The target is a BLUF domain-containing protein from Comamonadaceae.

Target sequence: MSNDFYCILYCSQLAPSAPFNAVPDIIRTARRFNASNDVTGILVFDGVNFLQHLEGPDIILVELITRIARDSRHVNFRLQYQGRGFGKRRFRSWSMAYAHIEDDEPLKTIQRLEGREAMMHFSELVPSLEIAP

Starting antibody Fv, with heavy and light chains each numbered sequentially: VH: EVQLVQSGAEVKKPGESLKISCKGSGYTFTRYLIAWVRQMPGKGLEWMGMIFVFNSQTRYSPSFQGQVTISADKSITTAYLQWSSLKASDTAMYYCARVKHGLYPIIDYWGQGTLVTVSS VL: DIVMTQTPLSSPVTLGQPASISCRSSQSLIYDPGDTALSWLQQRPGQPPRLLIYKASKRASGVPDRFSGSGAGTDFTLKISRVEAEDVGVYYCMQGYSDPITFGGGTKVEIK

Modelled complex:
Amino acid sequence: MSNDFYCILYCSQLAPSAPFNAVPDIIRTARRFNASNDVTGILVFDGVNFLQHLEGPDIILVELITRIARDSRHVNFRLQYQGRGFGKRRFRSWSMAYAHIEDDEPLKTIQRLEGREAMMHFSELVPSLEIAP
Amino acid sequence: EVQLVQSGAEVKKPGESLKISCKGSGYTFTRYLIAWVRQMPGKGLEWMGMIFVFNSQTRYSPSFQGQVTISADKSITTAYLQWSSLKASDTAMYYCARVKHGLYPIIDYWGQGTLVTVSS
Amino acid sequence: DIVMTQTPLSSPVTLGQPASISCRSSQSLIYDPGDTALSWLQQRPGQPPRLLIYKASKRASGVPDRFSGSGAGTDFTLKISRVEAEDVGVYYCMQGYSDPITFGGGTKVEIK
């Protein structure tokens, strides 16, 4: 289906018990899985808070949400948007883009939002991110 | 205006204990790690270890494991490096440095250093 | 442990001339494409180290554009296009790829 893709947006926080290598391990594992499953997206991290956007096949993403929610490396998982994507994929060339941000206010702001409003604020944040190729 | 301000120079004798401090300001202390780096007189830099202030997890270089203790007090935004029994070979400059947590560590800000002299 | 080897040990230069410092790691520092865990530090006489370059080629905030970093894998270069008097000091490469964090032995840049 040429323009049909499912997308999710969720927020969470680094677990108090998470090891030093939690973030690199999450990204490494996600890049391998996503490349094999037509999943693309971005993980944003500010030192404590996570925000992740994923795009891909609906069956794969629905199953992946369950695995992500159970991951012990983060806490306070909250699914903010789940549904059909709009237009074209944002991260077509990225099995998992990663951006670290210095200011924690953007993610704190987005994590108070849900649905369309959360997606709109996420969209406004993306141009300011320094994404690793 | 990220700043790391270290405690003053120390003159000690072998066998004495010592705890030096590193106070961070101008940023959210718990979102970063603090590393300790030794520079012996006329020598290069040696990473001693670091602490993730968020959860107090520590990691030590094998060369320093069991020889020093790294700790932090979130309430006063201060990290510490501690010896239980100093040796003359501990004479060096000691730096604290802020480490950006993420894909891999990047050391972005350094303290002014604390000179420790251990002599009989 | 990843061994970081710097050359030369000393680099005397004439003011206004370029300087080039090499660093070699005992294994690849490429985490992913564009995520190379290599930093360059400057230590001026009597001062603490300061970050110059991260991700092999990215200048830290406030670093003049006469400093540039390049390289991939195991071989890295720091270049100063035109050496100024304030550039005197010791330059270190640093790997953040794996623990323990390790540094090169340093390269002293000095004015002839």

All structures and binding outcomes here were computed rather than measured.

The first mutant, heavy Phe54Glu, replaced a ring nestled against the target's Leu14, Ala15, Pro16 and Val48. Predicted affinity decreased sharply. No reliable bound structure emerged, probably because a charged carboxylate is costly to bury in such a greasy patch.

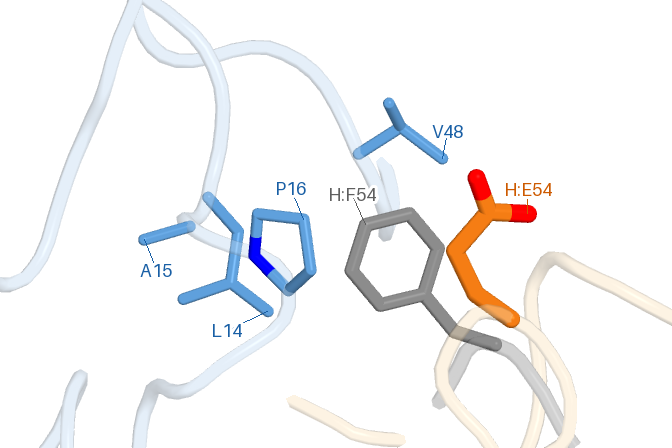
Heavy Phe54Glu, with the old side chain in gray, the new one in orange, and target Leu14, Ala15, Pro16 and Val48 in blue. Only one of the repeated predictions is pictured each time, with dashes for its possible hydrogen bonds; the text follows the consensus of the predictions, so the two can differ.

Heavy Asp108Asn/light Asp35Phe changed two aspartates: the first had no steady target contact, and the second grazed target Arg31 and Ala132. This was a better predicted binder and became the current lead. Heavy Asn108 brushed target Glu102, light Phe35 met target Tyr98, and heavy His101 gained contact with target Phe45, although light Tyr31 lost its packing against target Arg28. Less repulsion near Glu102, added aromatic packing, or both may have helped.

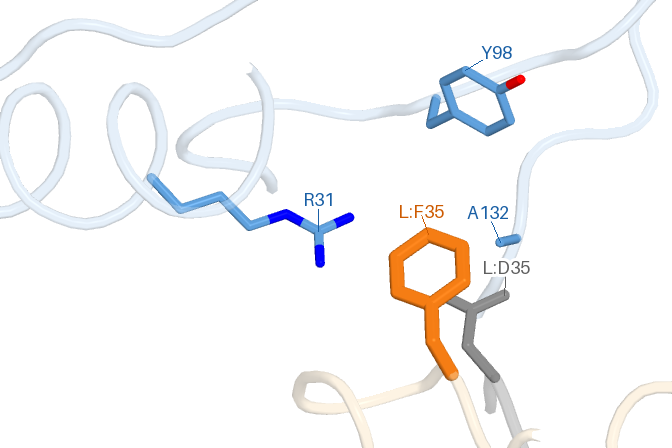
Light Asp35Phe with target Arg31, Tyr98 and Ala132.

Next, heavy Tyr32Lys altered a residue that hydrogen-bonded to target Glu102, including its backbone. The mutant was a far poorer predicted binder and could not be placed with confidence. Lysine might seem a natural partner for glutamate, but its flexible chain presumably could not reproduce the tyrosine's shape and bonding geometry.

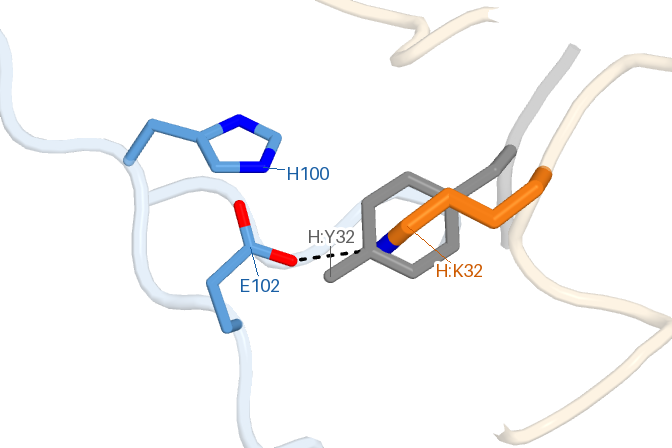
Heavy Tyr32Lys beside target His100 and Glu102.

In heavy Leu103Trp/light Asp32Ser, the original leucine lay against target Pro24, Ile27 and Tyr98, while the aspartate formed a salt bridge with target Arg31. Predicted affinity decreased. Tryptophan kept the leucine's partners and added target Arg31 and Ala132, and serine bonded to the backbone of target Pro133. The lost salt bridge may have outweighed the extra packing, or the larger ring may have fitted awkwardly.

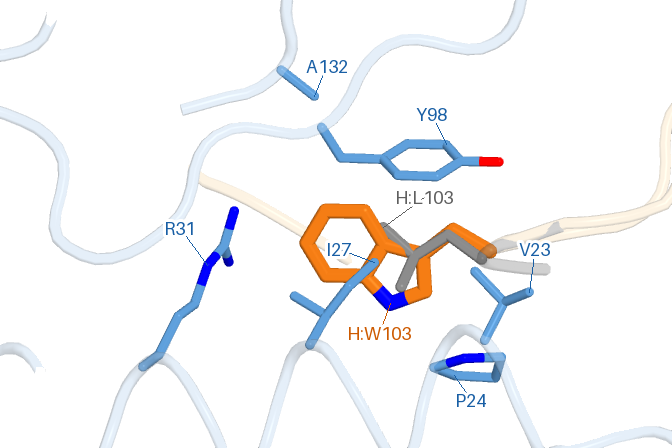
Heavy Leu103Trp among target Val23, Pro24, Ile27, Arg31, Tyr98 and Ala132.

Heavy Arg31Asn shortened a side chain that touched target Asp46 and Asp104 and bonded to the target backbone at Asp46 and Glu102. Predicted affinity increased, making this the current lead. Asparagine rested against target Val48 and hydrogen-bonded to Asp104. Target Glu102 gained a hydrogen bond from heavy Asn108 and lost one from heavy Tyr32, while heavy Leu103 eased away from target Pro24. A compact amide apparently fitted better than arginine, despite the acidic surroundings.

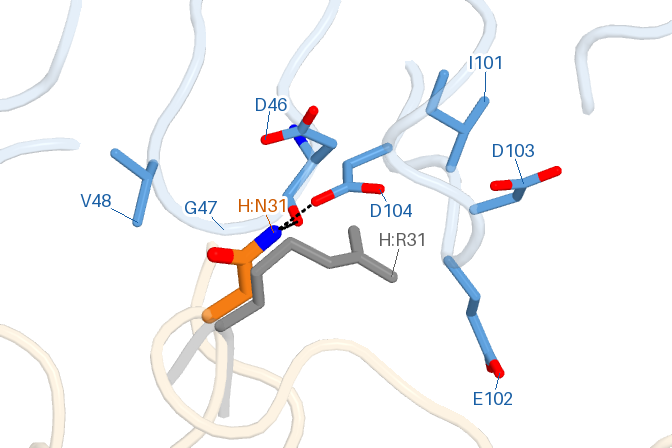
Heavy Arg31Asn with target Asp46 to Val48 and Ile101 to Asp104.

Light Ala37Val enlarged a CDR-L1 residue that had no consistent contact with the target. The result was a better predicted binder, carried forward as the current lead. Valine made no steady contact either, so the contacts did not explain the gain, though its branched side chain might have braced the loop.

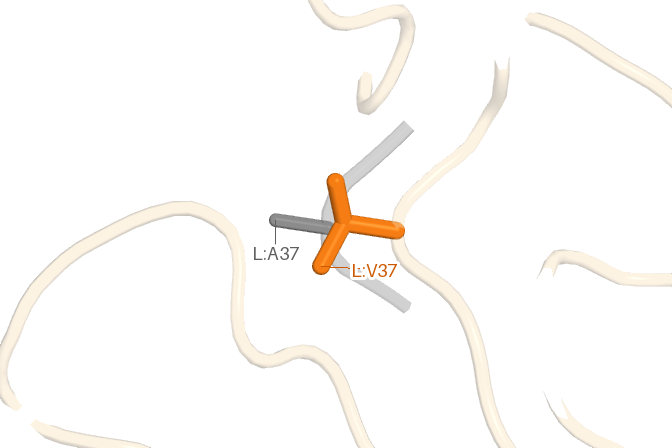
Light Ala37Val, with no target residue near enough to draw.

Heavy Thr28Glu replaced a threonine that both touched and hydrogen-bonded to target Asp104. This substitution decreased predicted affinity. Glutamate still lay against Asp104, but the hydrogen bond was gone, and the two negative charges probably repelled each other.

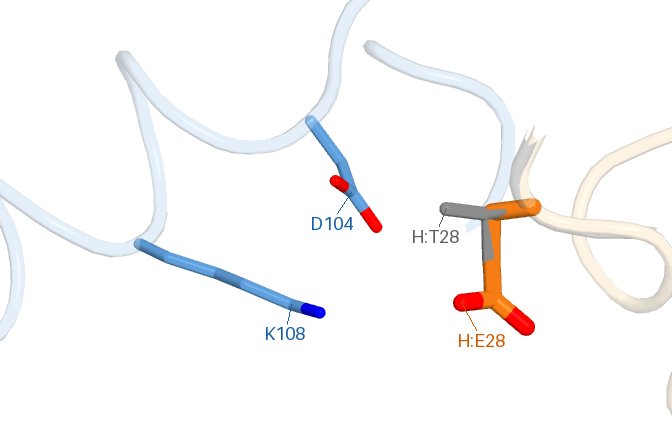
Heavy Thr28Glu near target Asp104 and Lys108.

With heavy Gln57Asp, the change fell on a residue that leaned on target Phe20 and bonded to its backbone. Predicted affinity was essentially unchanged, and the current lead kept its glutamine. Aspartate preserved both interactions, and heavy His101 added a bond to the Phe20 backbone. Either polar side chain seemed able to do the job.

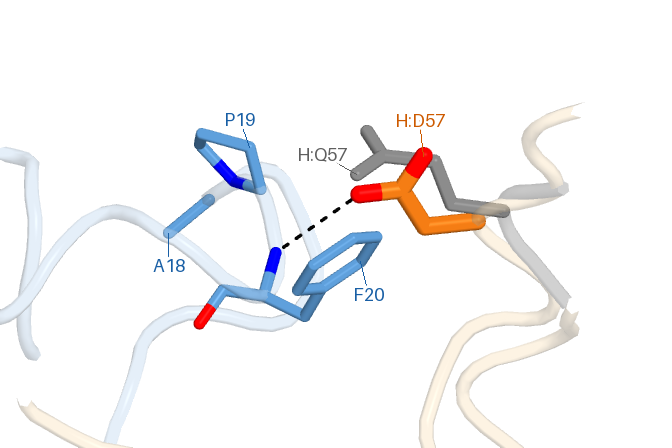
Heavy Gln57Asp alongside target Ala18, Pro19 and Phe20.

Heavy Asn31Asp/Tyr32Gly altered two neighbors. The asparagine touched target Gly47 and Val48 and bonded to Asp104, while the tyrosine bonded to the backbone of target Glu102. Predicted affinity decreased steeply, and the model found no dependable binding orientation. Placing an acid among the target's acids and removing an aromatic ring could each have contributed.

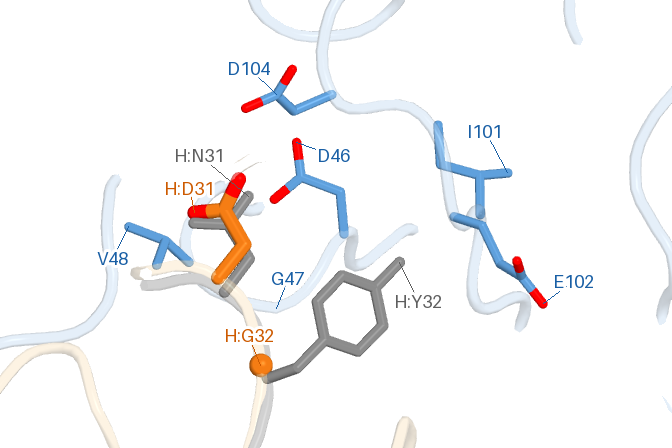
Heavy Asn31Asp/Tyr32Gly overlaid on the earlier design's pose, with target Asp46, Gly47, Val48, Ile101, Glu102 and Asp104.

Heavy Gly102Asn added a side chain where CDR-H3 skimmed target Val23, Pro24, Phe45, Tyr98 and His100. It made a much poorer predicted binder. Asparagine pressed against Tyr98 and His100, and heavy Leu103 regained target Pro24. Those added contacts likely came at a price, since glycine allows a close approach and backbone angles that other residues struggle to match.

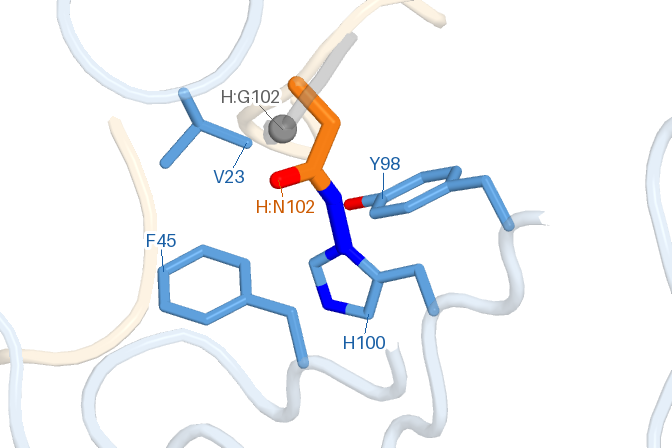
Heavy Gly102Asn with target Val23, Phe45, Tyr98 and His100.

Heavy Asn31Arg/Gln57Val exchanged the asparagine next to target Gly47, Val48 and Asp104, along with the glutamine that held target Phe20. A large decrease in predicted affinity followed. The binder shifted, with arginine regaining its backbone bonds to target Asp46 and Glu102 and forming a salt bridge with Asp104. Valine touched target Pro16 instead of Phe20, and heavy Thr28 lost hold of Asp104. Arginine had already fared worse than asparagine here, and losing the glutamine's hydrogen bond may have compounded the cost.

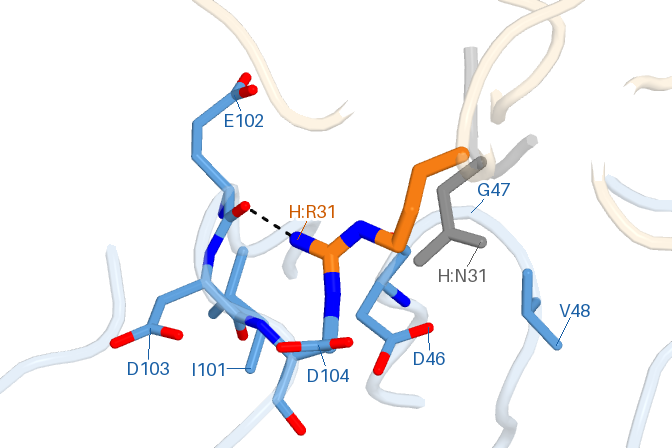
Heavy Asn31Arg with target Asp46 to Val48 and Ile101 to Asp104.

Heavy Arg98Lys/Lys100Ile changed two residues that each formed a salt bridge with target Glu102, with Lys100 also lying against target His100. The mutant was a poorer predicted binder. Lys98 maintained its bridge, whereas Ile100 kept only the packing. Heavy His101 lost a backbone hydrogen bond with target His100, though heavy Leu103 gained one with target Tyr98. Taking a positive charge away from Glu102 was a plausible cause, but neither substitution was tested alone.

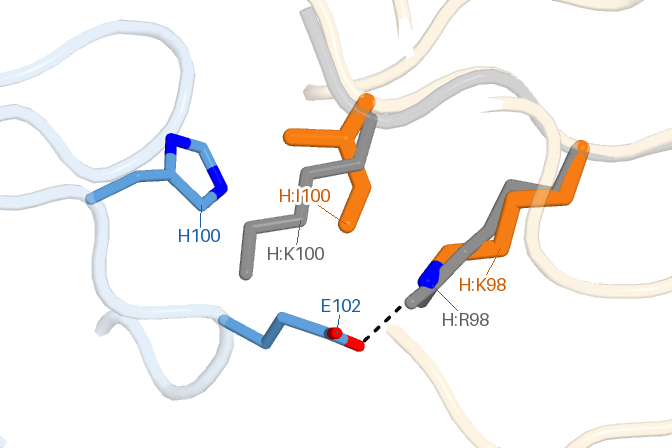
Heavy Arg98Lys/Lys100Ile beside target His100 and Glu102.

Heavy Phe54Glu was then made in the current lead, where the ring still sat against target Leu14, Ala15, Pro16 and Val48. Once again predicted affinity decreased greatly, with no convincing complex. The substitutions adopted elsewhere apparently could not make up for this hydrophobic contact.

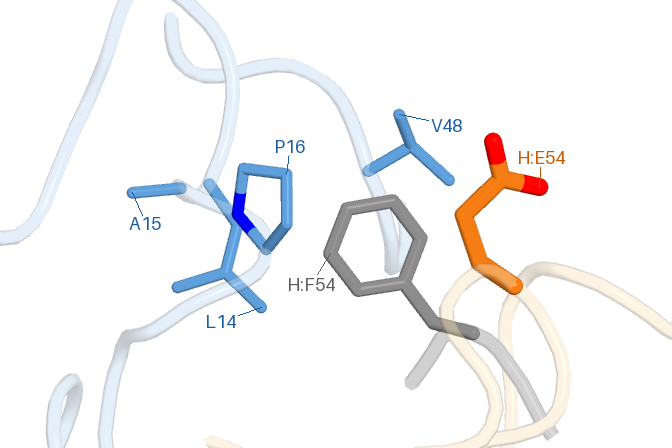
Heavy Phe54Glu with target Leu14, Ala15, Pro16 and Val48.

Heavy Phe54Glu/Gly102Ile combined replacement of that same ring with a branched side chain at the glycine skirting target Val23, Pro24, Phe45, Tyr98 and His100. This was a far poorer predicted binder, and its position on the target was uncertain. Phe54Glu alone had done as much, so any crowding by isoleucine could not be judged separately.

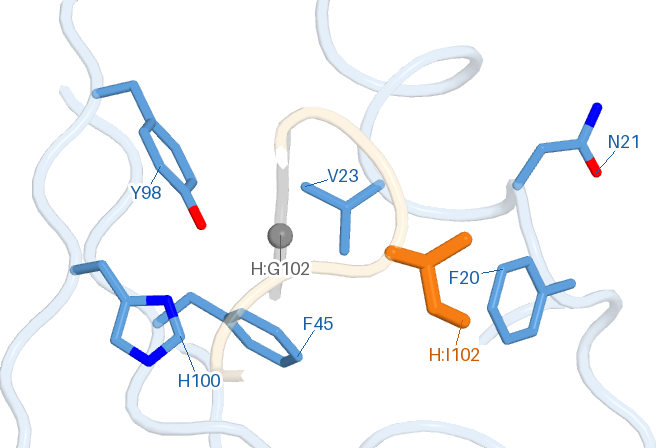
Heavy Gly102Ile overlaid on the earlier design's pose, with target Phe20, Asn21, Val23, Phe45, Tyr98 and His100.

Heavy Asn108Val/light Tyr54Val replaced an asparagine hydrogen-bonded to target Glu102 and a framework tyrosine that touched and bonded to target Glu130. Predicted affinity decreased. Neither valine made steady contact with the target. Elsewhere, heavy Asn31 and Tyr32 gained hydrogen bonds, while heavy Phe54 lost target Pro16 and heavy Gln57 lost its bond to target Phe20. The likeliest explanation was that short, nonpolar side chains deprived both glutamates of a partner.

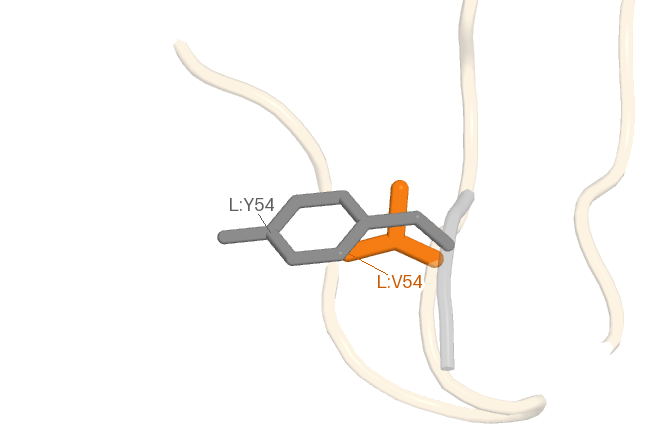
Light Tyr54Val, with the old binder overlaid on the new pose and no target residue near enough to draw.

The best design overall carried heavy Arg31Asn/Asp108Asn and light Asp35Phe/Ala37Val, and it was a far better predicted binder than the starting antibody.

Final sequence: VH: EVQLVQSGAEVKKPGESLKISCKGSGYTFTNYLIAWVRQMPGKGLEWMGMIFVFNSQTRYSPSFQGQVTISADKSITTAYLQWSSLKASDTAMYYCARVKHGLYPIINYWGQGTLVTVSS VL: DIVMTQTPLSSPVTLGQPASISCRSSQSLIYDPGFTVLSWLQQRPGQPPRLLIYKASKRASGVPDRFSGSGAGTDFTLKISRVEAEDVGVYYCMQGYSDPITFGGGTKVEIK

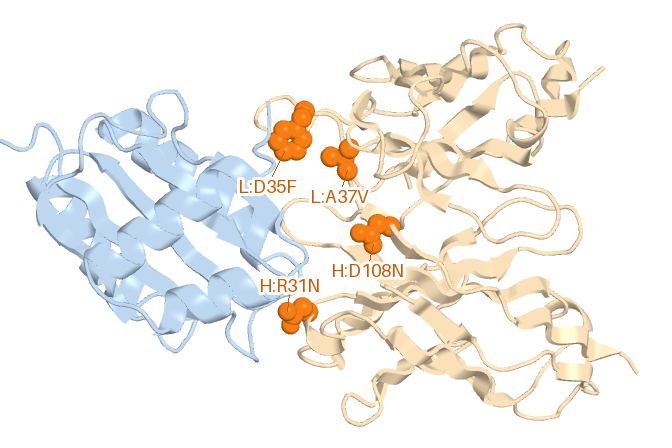
The whole final complex, with the target in pale blue, the binder in pale orange, and side chains that differ from the start as orange spheres.

Taken together, the predictions favor a binder that covers two hydrophobic areas of this target. Heavy Phe54 supplies a ring for target Leu14, Ala15, Pro16 and Val48, while heavy Leu33, Met50, Phe52 and Arg59, none of them varied, surround nearby target Phe20. At the second area, around target Ile27 and Tyr98, the preferred arrangement is glycine at heavy 102 followed by a moderately sized leucine at 103.

Around the target's acids, the predictions favor well-placed polar partners: heavy Thr28 and a compact Asn31 for Asp104, heavy Tyr32 and Asn108 plus positive charges at heavy 98 and 100 for Glu102, and light Tyr54 for Glu130. Heavy 57 accepts glutamine or aspartate. The light chain does better with valine than alanine at 37, while support for its Asp32, Phe35 and Tyr54, as for heavy 98, 100, 103 and 108, comes only from paired substitutions. The changes to avoid are glutamate at heavy 28 or 54, loss of the ring at heavy 32, and added bulk at heavy 102.